Interviewer: How does a nanobody grip a site where hydrophobic side chains and exposed backbone lie among charges of both signs? The target is gastrotropin, a bile acid carrier.

Target sequence: MAFNGKWETESQEGYEPFCKLIGIPDDVIAKGRDFKLVTEIVQNGDDFTWTQYYPNNHVVTNKFIVGKESDMETVGGKKFKGIVSMEGGKLTISFPKYQQTTEISGGKLVETSTASGAQGTAVLVRTSKKV

Starting nanobody: QVQLVESGGALVQPGGSLRLSCAASGFTRDDHAVRWYRQAPGKEREWVAGISAILGFTSYEDSVEGRFTISRDDARNTVYLQMNSLKPEDTAVYYCAAGKTAGRDGDPLYWGQGTQVTVSS

Structure prediction before any mutation:
């Protein structure tokens, strides 16, 4: 299963503009600039368990089945219902103001997050290595 | 027209709890962070907590972290501040405000009228 494993963020492109667009305070942006997010993924076919380990023991776990509506939670604790699709090995979830895609490229986990708001659009690309 | 209306201020004993509400109208809730400020008698207004619009990121001033929890009810376009383990030092007029970030960066665009919280024996 291509996504299985424990992944540690090694780089982020577009981090500050993305954080500013979604309203993250400047002091939190500064602290998070060097933070290496750990993501643990258990994939069994279309079944995913996606666990993200944030600072201060804040852990967010999302379980979903590709193509089926699932109850999910943002890093900020906002609960929502979403459908994750997969085409060509790329996972996608979309909302009116937010999209994320995730794929394996060059042996790395590559997550692309796009947010839109009154101030425009920002894209964050997070690359993580298998650990 | 944008309006922010606080409610829930009361007199409570030390160690007590209180939930403040901030009802918003006249703007898209997903486009603005909501912040809570407080102003004690004779002091400057200070930022207390905030919640971002899109992903619901929360941030807290050090002295309230662990005691206060900010949350959002999208269906009611209302933001709450749950205040636990209240201390006399928390006595203040509490204001909600709309801004670009959940923190204290930049001046808020809109302010509510305030609600009085008094923590006293």
């Amino acid at each position: 299963m291509a996504f299985n494993g424990k992944w540690e963020t090694e780089s982020q492109e577009g981090y500050e503009p993305f954080c500013k667009l979604i309203g993250i305070p400047d002091d939190v942006i500064a602290k998070g600039r060097d933070f290496k997010l750990v993501t643990e993924i258990v994939q069994n076919g279309d079944d995913f368990t996606w666990t993200q380990y944030y600072p201060n023991n804040h852990v967010v776990t999302n379980k979903f089945i590709v193509g089926k509506e699932s109850d999910m939670e943002t890093v900020g604790g906002k609960k929502f219902k979403g459908i994750v699709s997969m085409e060509g090995g790329k996972l996608t979830i979309s909302f009116p103001k937010y999209q994320q895609t995730t794929e394996i490229s060059g042996g790395k986990l590559v997550e692309t997050s796009t947010a839109s708001g009154a101030q425009g659009t920002a894209v964050l690309v997070r690359t993580s290595k298998k650990v | 027209q944008v309006q922010l209306v606080e409610s829930g201020g009361a007199l409570v004993q030390p160690g007590g709890s209180l939930r403040l509400s901030c009802a918003a109208s006249g703007f898209t809730r997903d486009d603005h962070a909501v912040r809570w400020y407080r102003q004690a008698p004779g002091k400057e207004r200070e930022w207390v907590a905030g919640i971002s619009a899109i992903l619901g990121f929360t941030s807290y001033e050090d002295s309230v972290e662990g005691r206060f929890t900010i949350s959002r009810d999208d269906a009611r376009n209302t933001v709450y501040l749950q205040m636990n383990s209240l201390k006399p030092e928390d006595t203040a007029v509490y204001y909600c405000a709309a801004g670009k970030t959940a923190g204290r960066d930049g001046d808020p665009l809109y302010w509510g009228q305030g609600t009085q919280v008094t923590v006293s024996s």

Designer: It has to match each kind of surface in the right place. The structures and binding effects here are model predictions, and experiments might show something different.

Interviewer: What does S52T do in the binder's CDR2?

Designer: Predicted affinity is lower. S52 rests against target G23, and with threonine the model cannot place the binder reliably. The extra methyl may be awkward in this particular background.

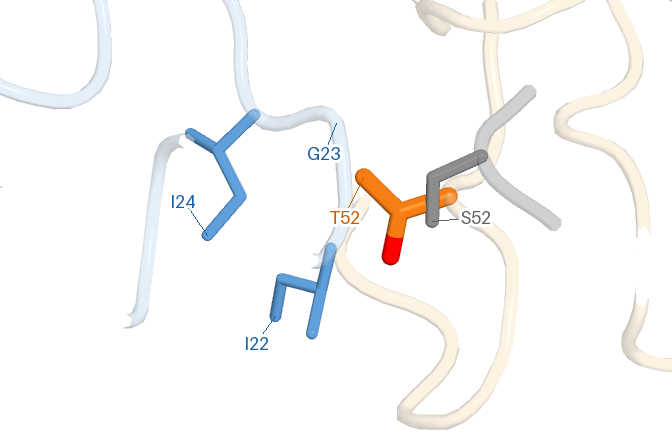
S52T near target I22, G23 and I24, with the old side chain gray, the new one orange and target residues blue. The close-ups each come from a single predicted structure, whose polar contacts are dashed; the description keeps to bonds found in a majority of the models.

Interviewer: And G56Q/F57Y, in the same loop?

Designer: That variant comes out behind in the prediction. G56 grazes target G76, while F57 covers target I24, P25 and V28. No dependable pose emerges to explain the loss, and the start remains the parent sequence.

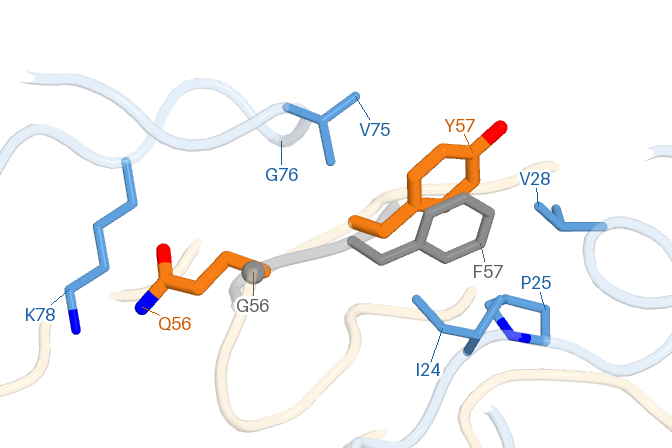
G56Q/F57Y with target I24, P25, V28, G76 and K78.

Interviewer: What about V34M/G56Q/F57Y?

Designer: It is more likely to bind, by the model, and becomes the parent sequence. Q56 lies against target K78 and hydrogen-bonds to it, while framework D74 loses its salt bridge to that lysine. Y57 keeps the contacts of F57. Only V34M separates this from the previous variant, so it makes the difference here. Neither residue at this CDR1 position steadily touches the target, which suggests an indirect effect, perhaps on loop support.

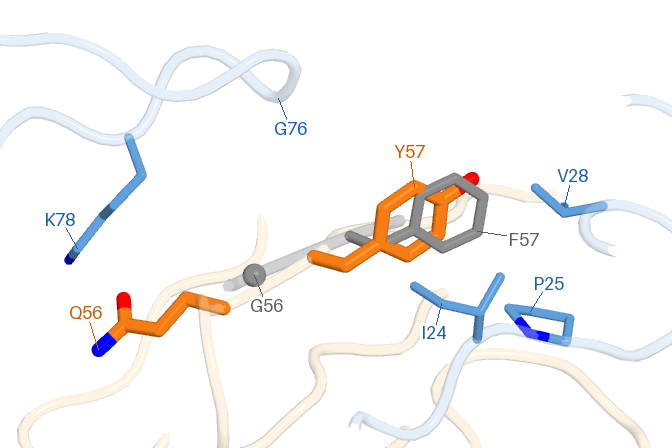
G56Q/F57Y beside target I24, P25, V28 and K78.

Interviewer: How does T101Y fare in CDR3?

Designer: It is predicted to weaken binding greatly. T101 fits against target G23, I24 and P25, whereas the variant has no reliable placement. A tyrosine ring is probably too large for so close an approach.

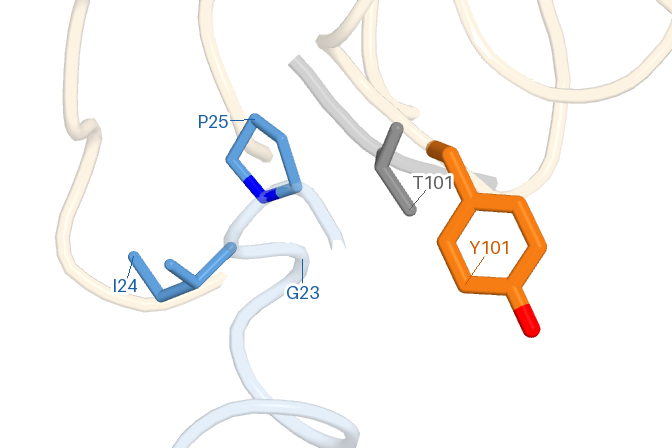
T101Y overlaid on the parent pose, near target G23, I24 and P25.

Interviewer: And D30I in CDR1?

Designer: Predicted affinity is about the same, so the parent sequence stays. Isoleucine gives up D30's salt bridge to target K97, while binder I54 gains contact with target A115. That bridge seems dispensable here, or its loss is offset.

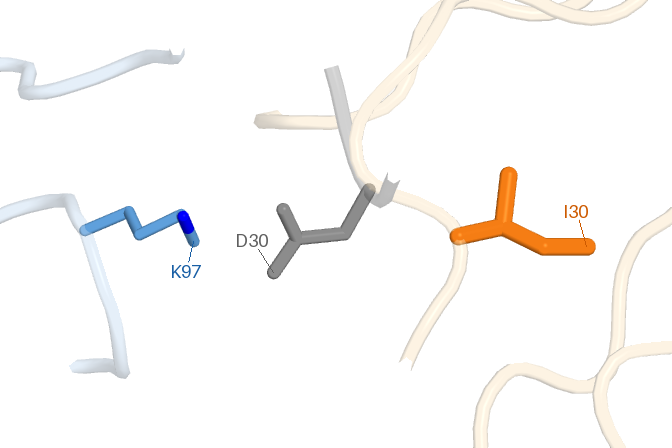
D30I beside target K97.

Interviewer: What happens with D31I/S52W/L55V?

Designer: The variant falls far behind in the prediction. In the parent sequence, D31 touches target A118, S52 hydrogen-bonds to the backbone of target I22, and L55 meets target Y98. The new pose is uncertain. Tryptophan may crowd the serine's space, but the three effects cannot be separated.

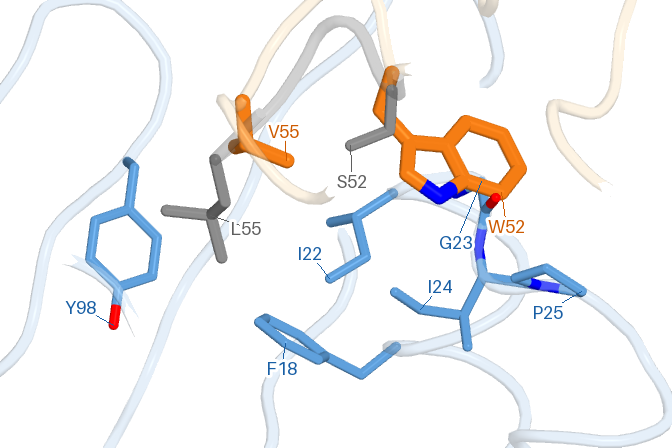
S52W/L55V overlaid on the parent pose, near target I22, G23 and Y98.

Interviewer: What about I54W alone?

Designer: By the model, it is much less likely to bind. I54 nestles against target I22, and with tryptophan no trustworthy arrangement appears. Both side chains are hydrophobic, so size or shape is the likely problem.

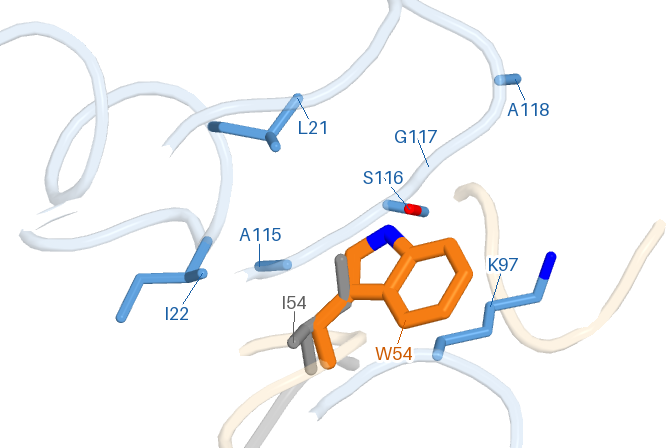
I54W overlaid on the parent pose, among target I22, K97 and A115.

Interviewer: And L55H/Y57H/T101N?

Designer: Predicted affinity is far lower, and the binder's position is unresolved. L55 had met target Y98, while Y57 and T101 shared target I24 and P25. More polar replacements plausibly suit this nonpolar surface poorly, though no single change can be blamed.

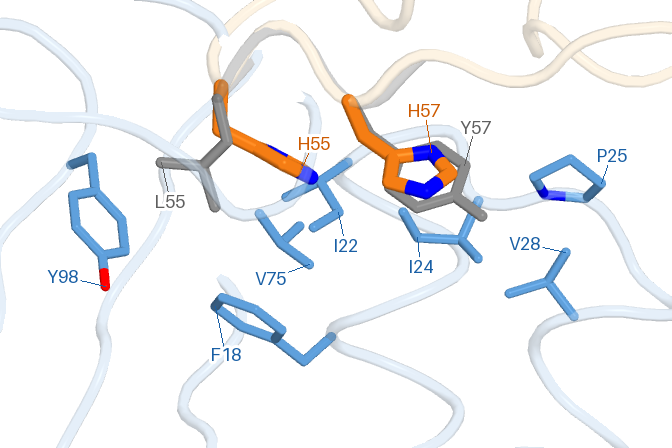
L55H/Y57H overlaid on the parent pose, near target I24, P25, V28 and Y98.

Interviewer: How about T58A/D105N?

Designer: This pair is predicted to weaken binding sharply, leaving no settled pose. T58 has no steady target contact. D105 touches target P25 and D26 and hydrogen-bonds to the D26 backbone, despite their like charges. Asparagine removes that repulsion but may accept the bond less well, and T58A could also disturb CDR2.

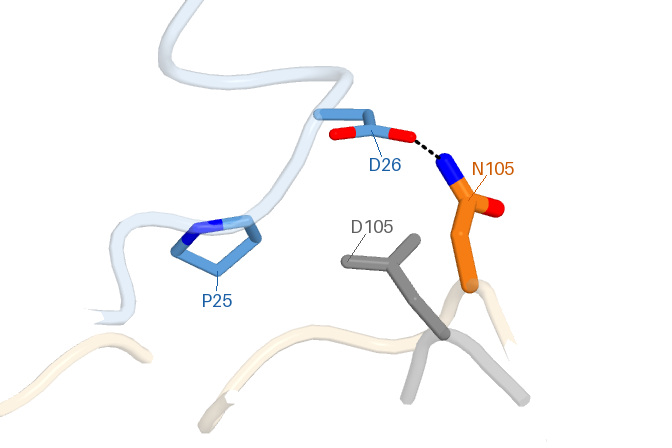
D105N beside target P25 and D26.

Interviewer: What does L55I do?

Designer: It comes out roughly level in the prediction and is not kept. Leucine touches target Y98, whereas isoleucine touches target I22, apparently trading one hydrophobic contact for a comparable one.

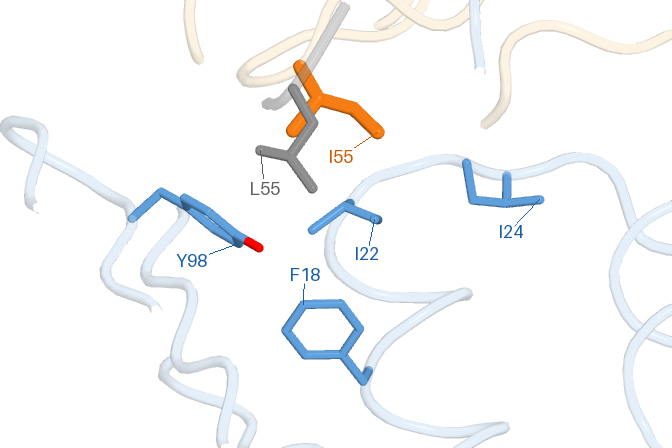
L55I among target F18, I22, I24 and Y98.

Interviewer: And Y57N?

Designer: Binding is far less likely, by the model. The tyrosine ring spans target I24, P25 and V28, and without it the binder is not placed with confidence. A short polar amide probably cannot cover that patch.

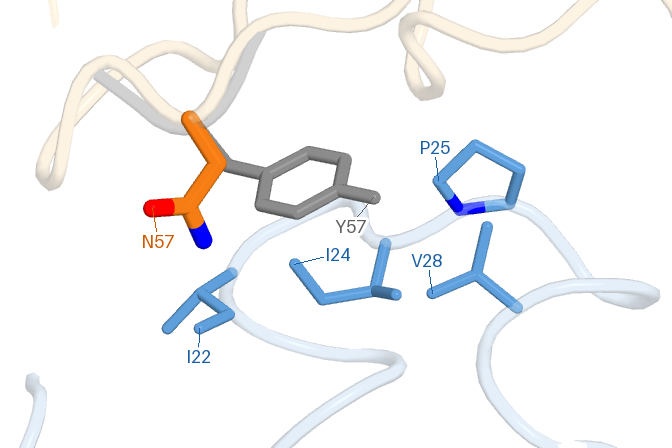
Y57N overlaid on the parent pose, near target I24, P25 and V28.

Interviewer: What about reversing a CDR1 charge with R29D?

Designer: Predicted affinity is much higher, and this becomes the parent sequence. R29 has no steady target contact, but D29 reaches target A118. Binder D31 gains contact with target G117, while D30 stops pressing against target K97. Removing a positive charge may help the loop settle near that lysine, although the shorter side chain could matter too.

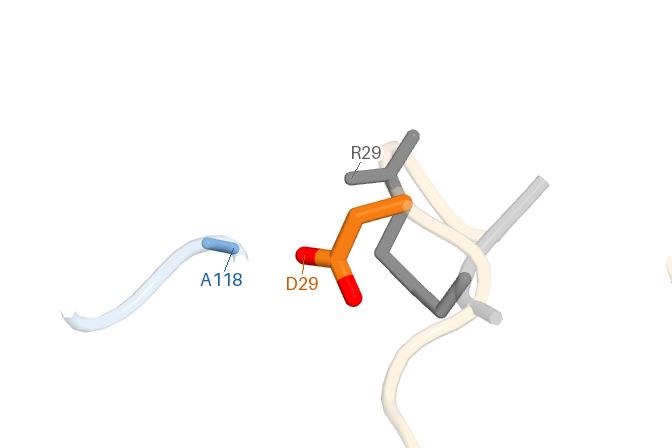
R29D beside target A118.

Interviewer: How does Y57R compare with that parent?

Designer: It lands far behind in the prediction, with no reliable pose. Arginine is long, but it brings a charge where the ring covers target I24, P25 and V28. Together with Y57N, this suggests that the patch needs a broad nonpolar face.

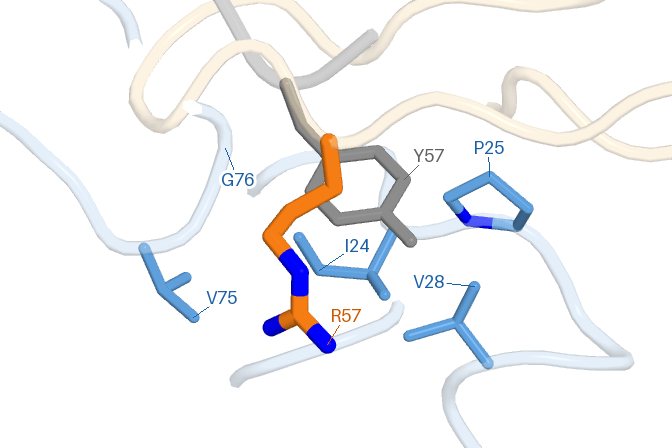
Y57R with target I24, P25 and V28.

Interviewer: And Q56G/A102S?

Designer: Predicted affinity drops steeply. Glycine loses the glutamine's hydrogen bond to target K78, while S102 keeps alanine's backbone bond to target G23. Binder A53 and I54 gain backbone hydrogen bonds, but Y57 loses target P25 and D105 loses its hold on target D26. I suspect the interface shifts without the glutamine, though neither change is isolated.

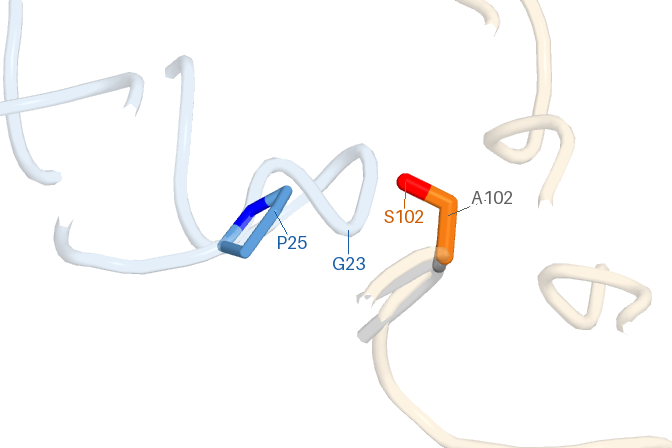
A102S beside target G23 and P25.

Interviewer: What about Q56G/T58A/T101S?

Designer: That variant is also much less likely to bind, by the model. Position 56 again loses its bond to target K78, and Y57 again leaves target P25. S101 only brushes target G23 and I24, where threonine sits snugly, and A58 makes no steady contact. The missing glutamine and the missing methyl at 101 may both contribute.

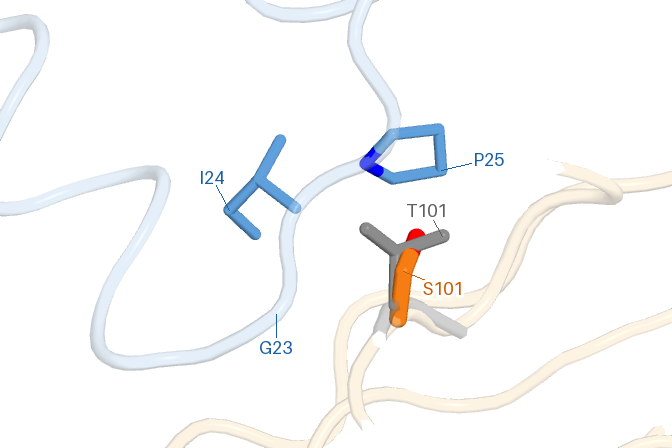
T101S with target G23, I24 and P25.

Interviewer: And D31W/L55G/Y57W?

Designer: It is predicted to weaken binding severely, and its placement is uncertain. The changes remove D31's salt bridge to target K97, strip away the leucine touching target I22 and Y98, and enlarge the ring over target P25. Any of these could be responsible.

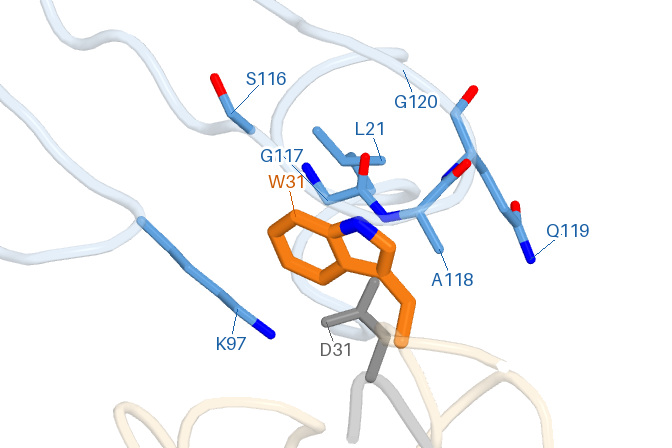
D31W overlaid on the parent pose, near target K97, G117 and A118.

Interviewer: What happens with S52T/A102S?

Designer: It comes out ahead in the prediction and becomes the parent sequence. T52 sits against target I22 and G23, which serine only skims, and binder I54 gains target A115. S102 retains the backbone bond to target G23. The added methyl may fill a small gap, but S52T alone fell behind in the starting sequence, so any benefit seems to depend on A102S or the changes already kept.

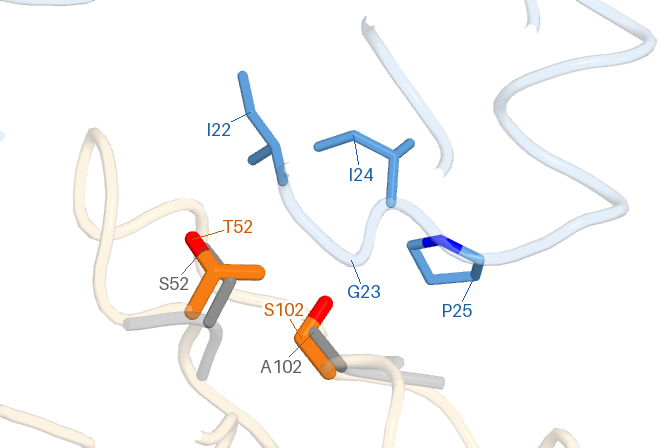
S52T/A102S along target I22, G23, I24 and P25.

Interviewer: And D30Q/K100L/D105N?

Designer: Predicted affinity is far lower. Q30 lacks the salt bridge to target K97, and N105 lets go of target D26. L100 gains target Q119, but binder D29 and T101 lose contact with target A118 and I24, respectively. Both variants containing D105N fare badly, which casts suspicion on it without isolating it.

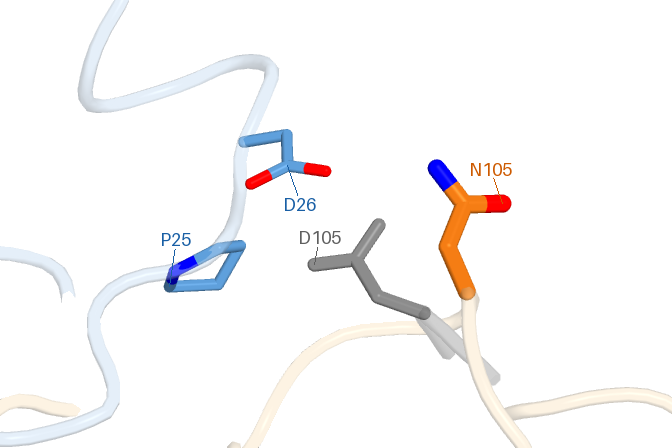
D105N near target P25 and D26.

Interviewer: Which sequence ranks best overall?

Designer: The one carrying R29D/V34M/S52T/G56Q/F57Y/A102S. It is far ahead of the start in the prediction, with a confidently modelled interface.

Final nanobody: QVQLVESGGALVQPGGSLRLSCAASGFTDDDHAMRWYRQAPGKEREWVAGITAILQYTSYEDSVEGRFTISRDDARNTVYLQMNSLKPEDTAVYYCAAGKTSGRDGDPLYWGQGTQVTVSS

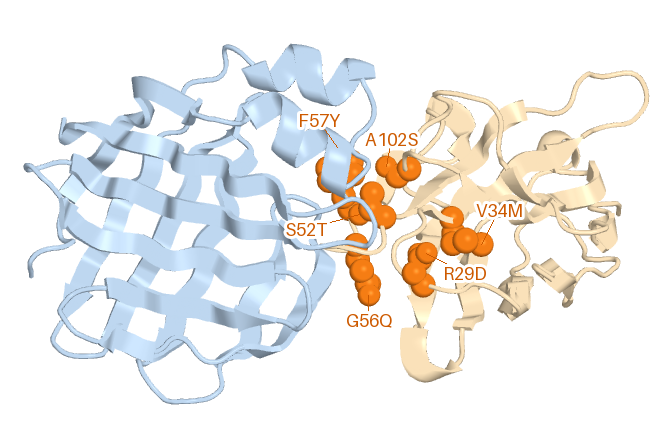
The final complex, with the target pale blue, the binder pale orange and side chains that differ from the start as orange spheres.

Interviewer: So what does this target want from a binder?

Designer: The predictions favor a closely fitted nonpolar center. That means an aromatic ring such as tyrosine at binder 57 over target I24, P25 and V28, and medium-sized aliphatic residues at 54 and 55 around target I22. Compact residues at 52, 101 and 102 approach target G23, with 102 bonding through its backbone.

Around that center, they favor glutamine at 56 for target K78, accompanied by methionine at 34, and an acidic CDR1 facing target K97 and A118, especially aspartate at 29. Aspartate at 105 is probably worth keeping for the backbone of target D26. They argue against large rings at 54 and 101, and possibly 52, and against a small polar or positively charged side chain at 57.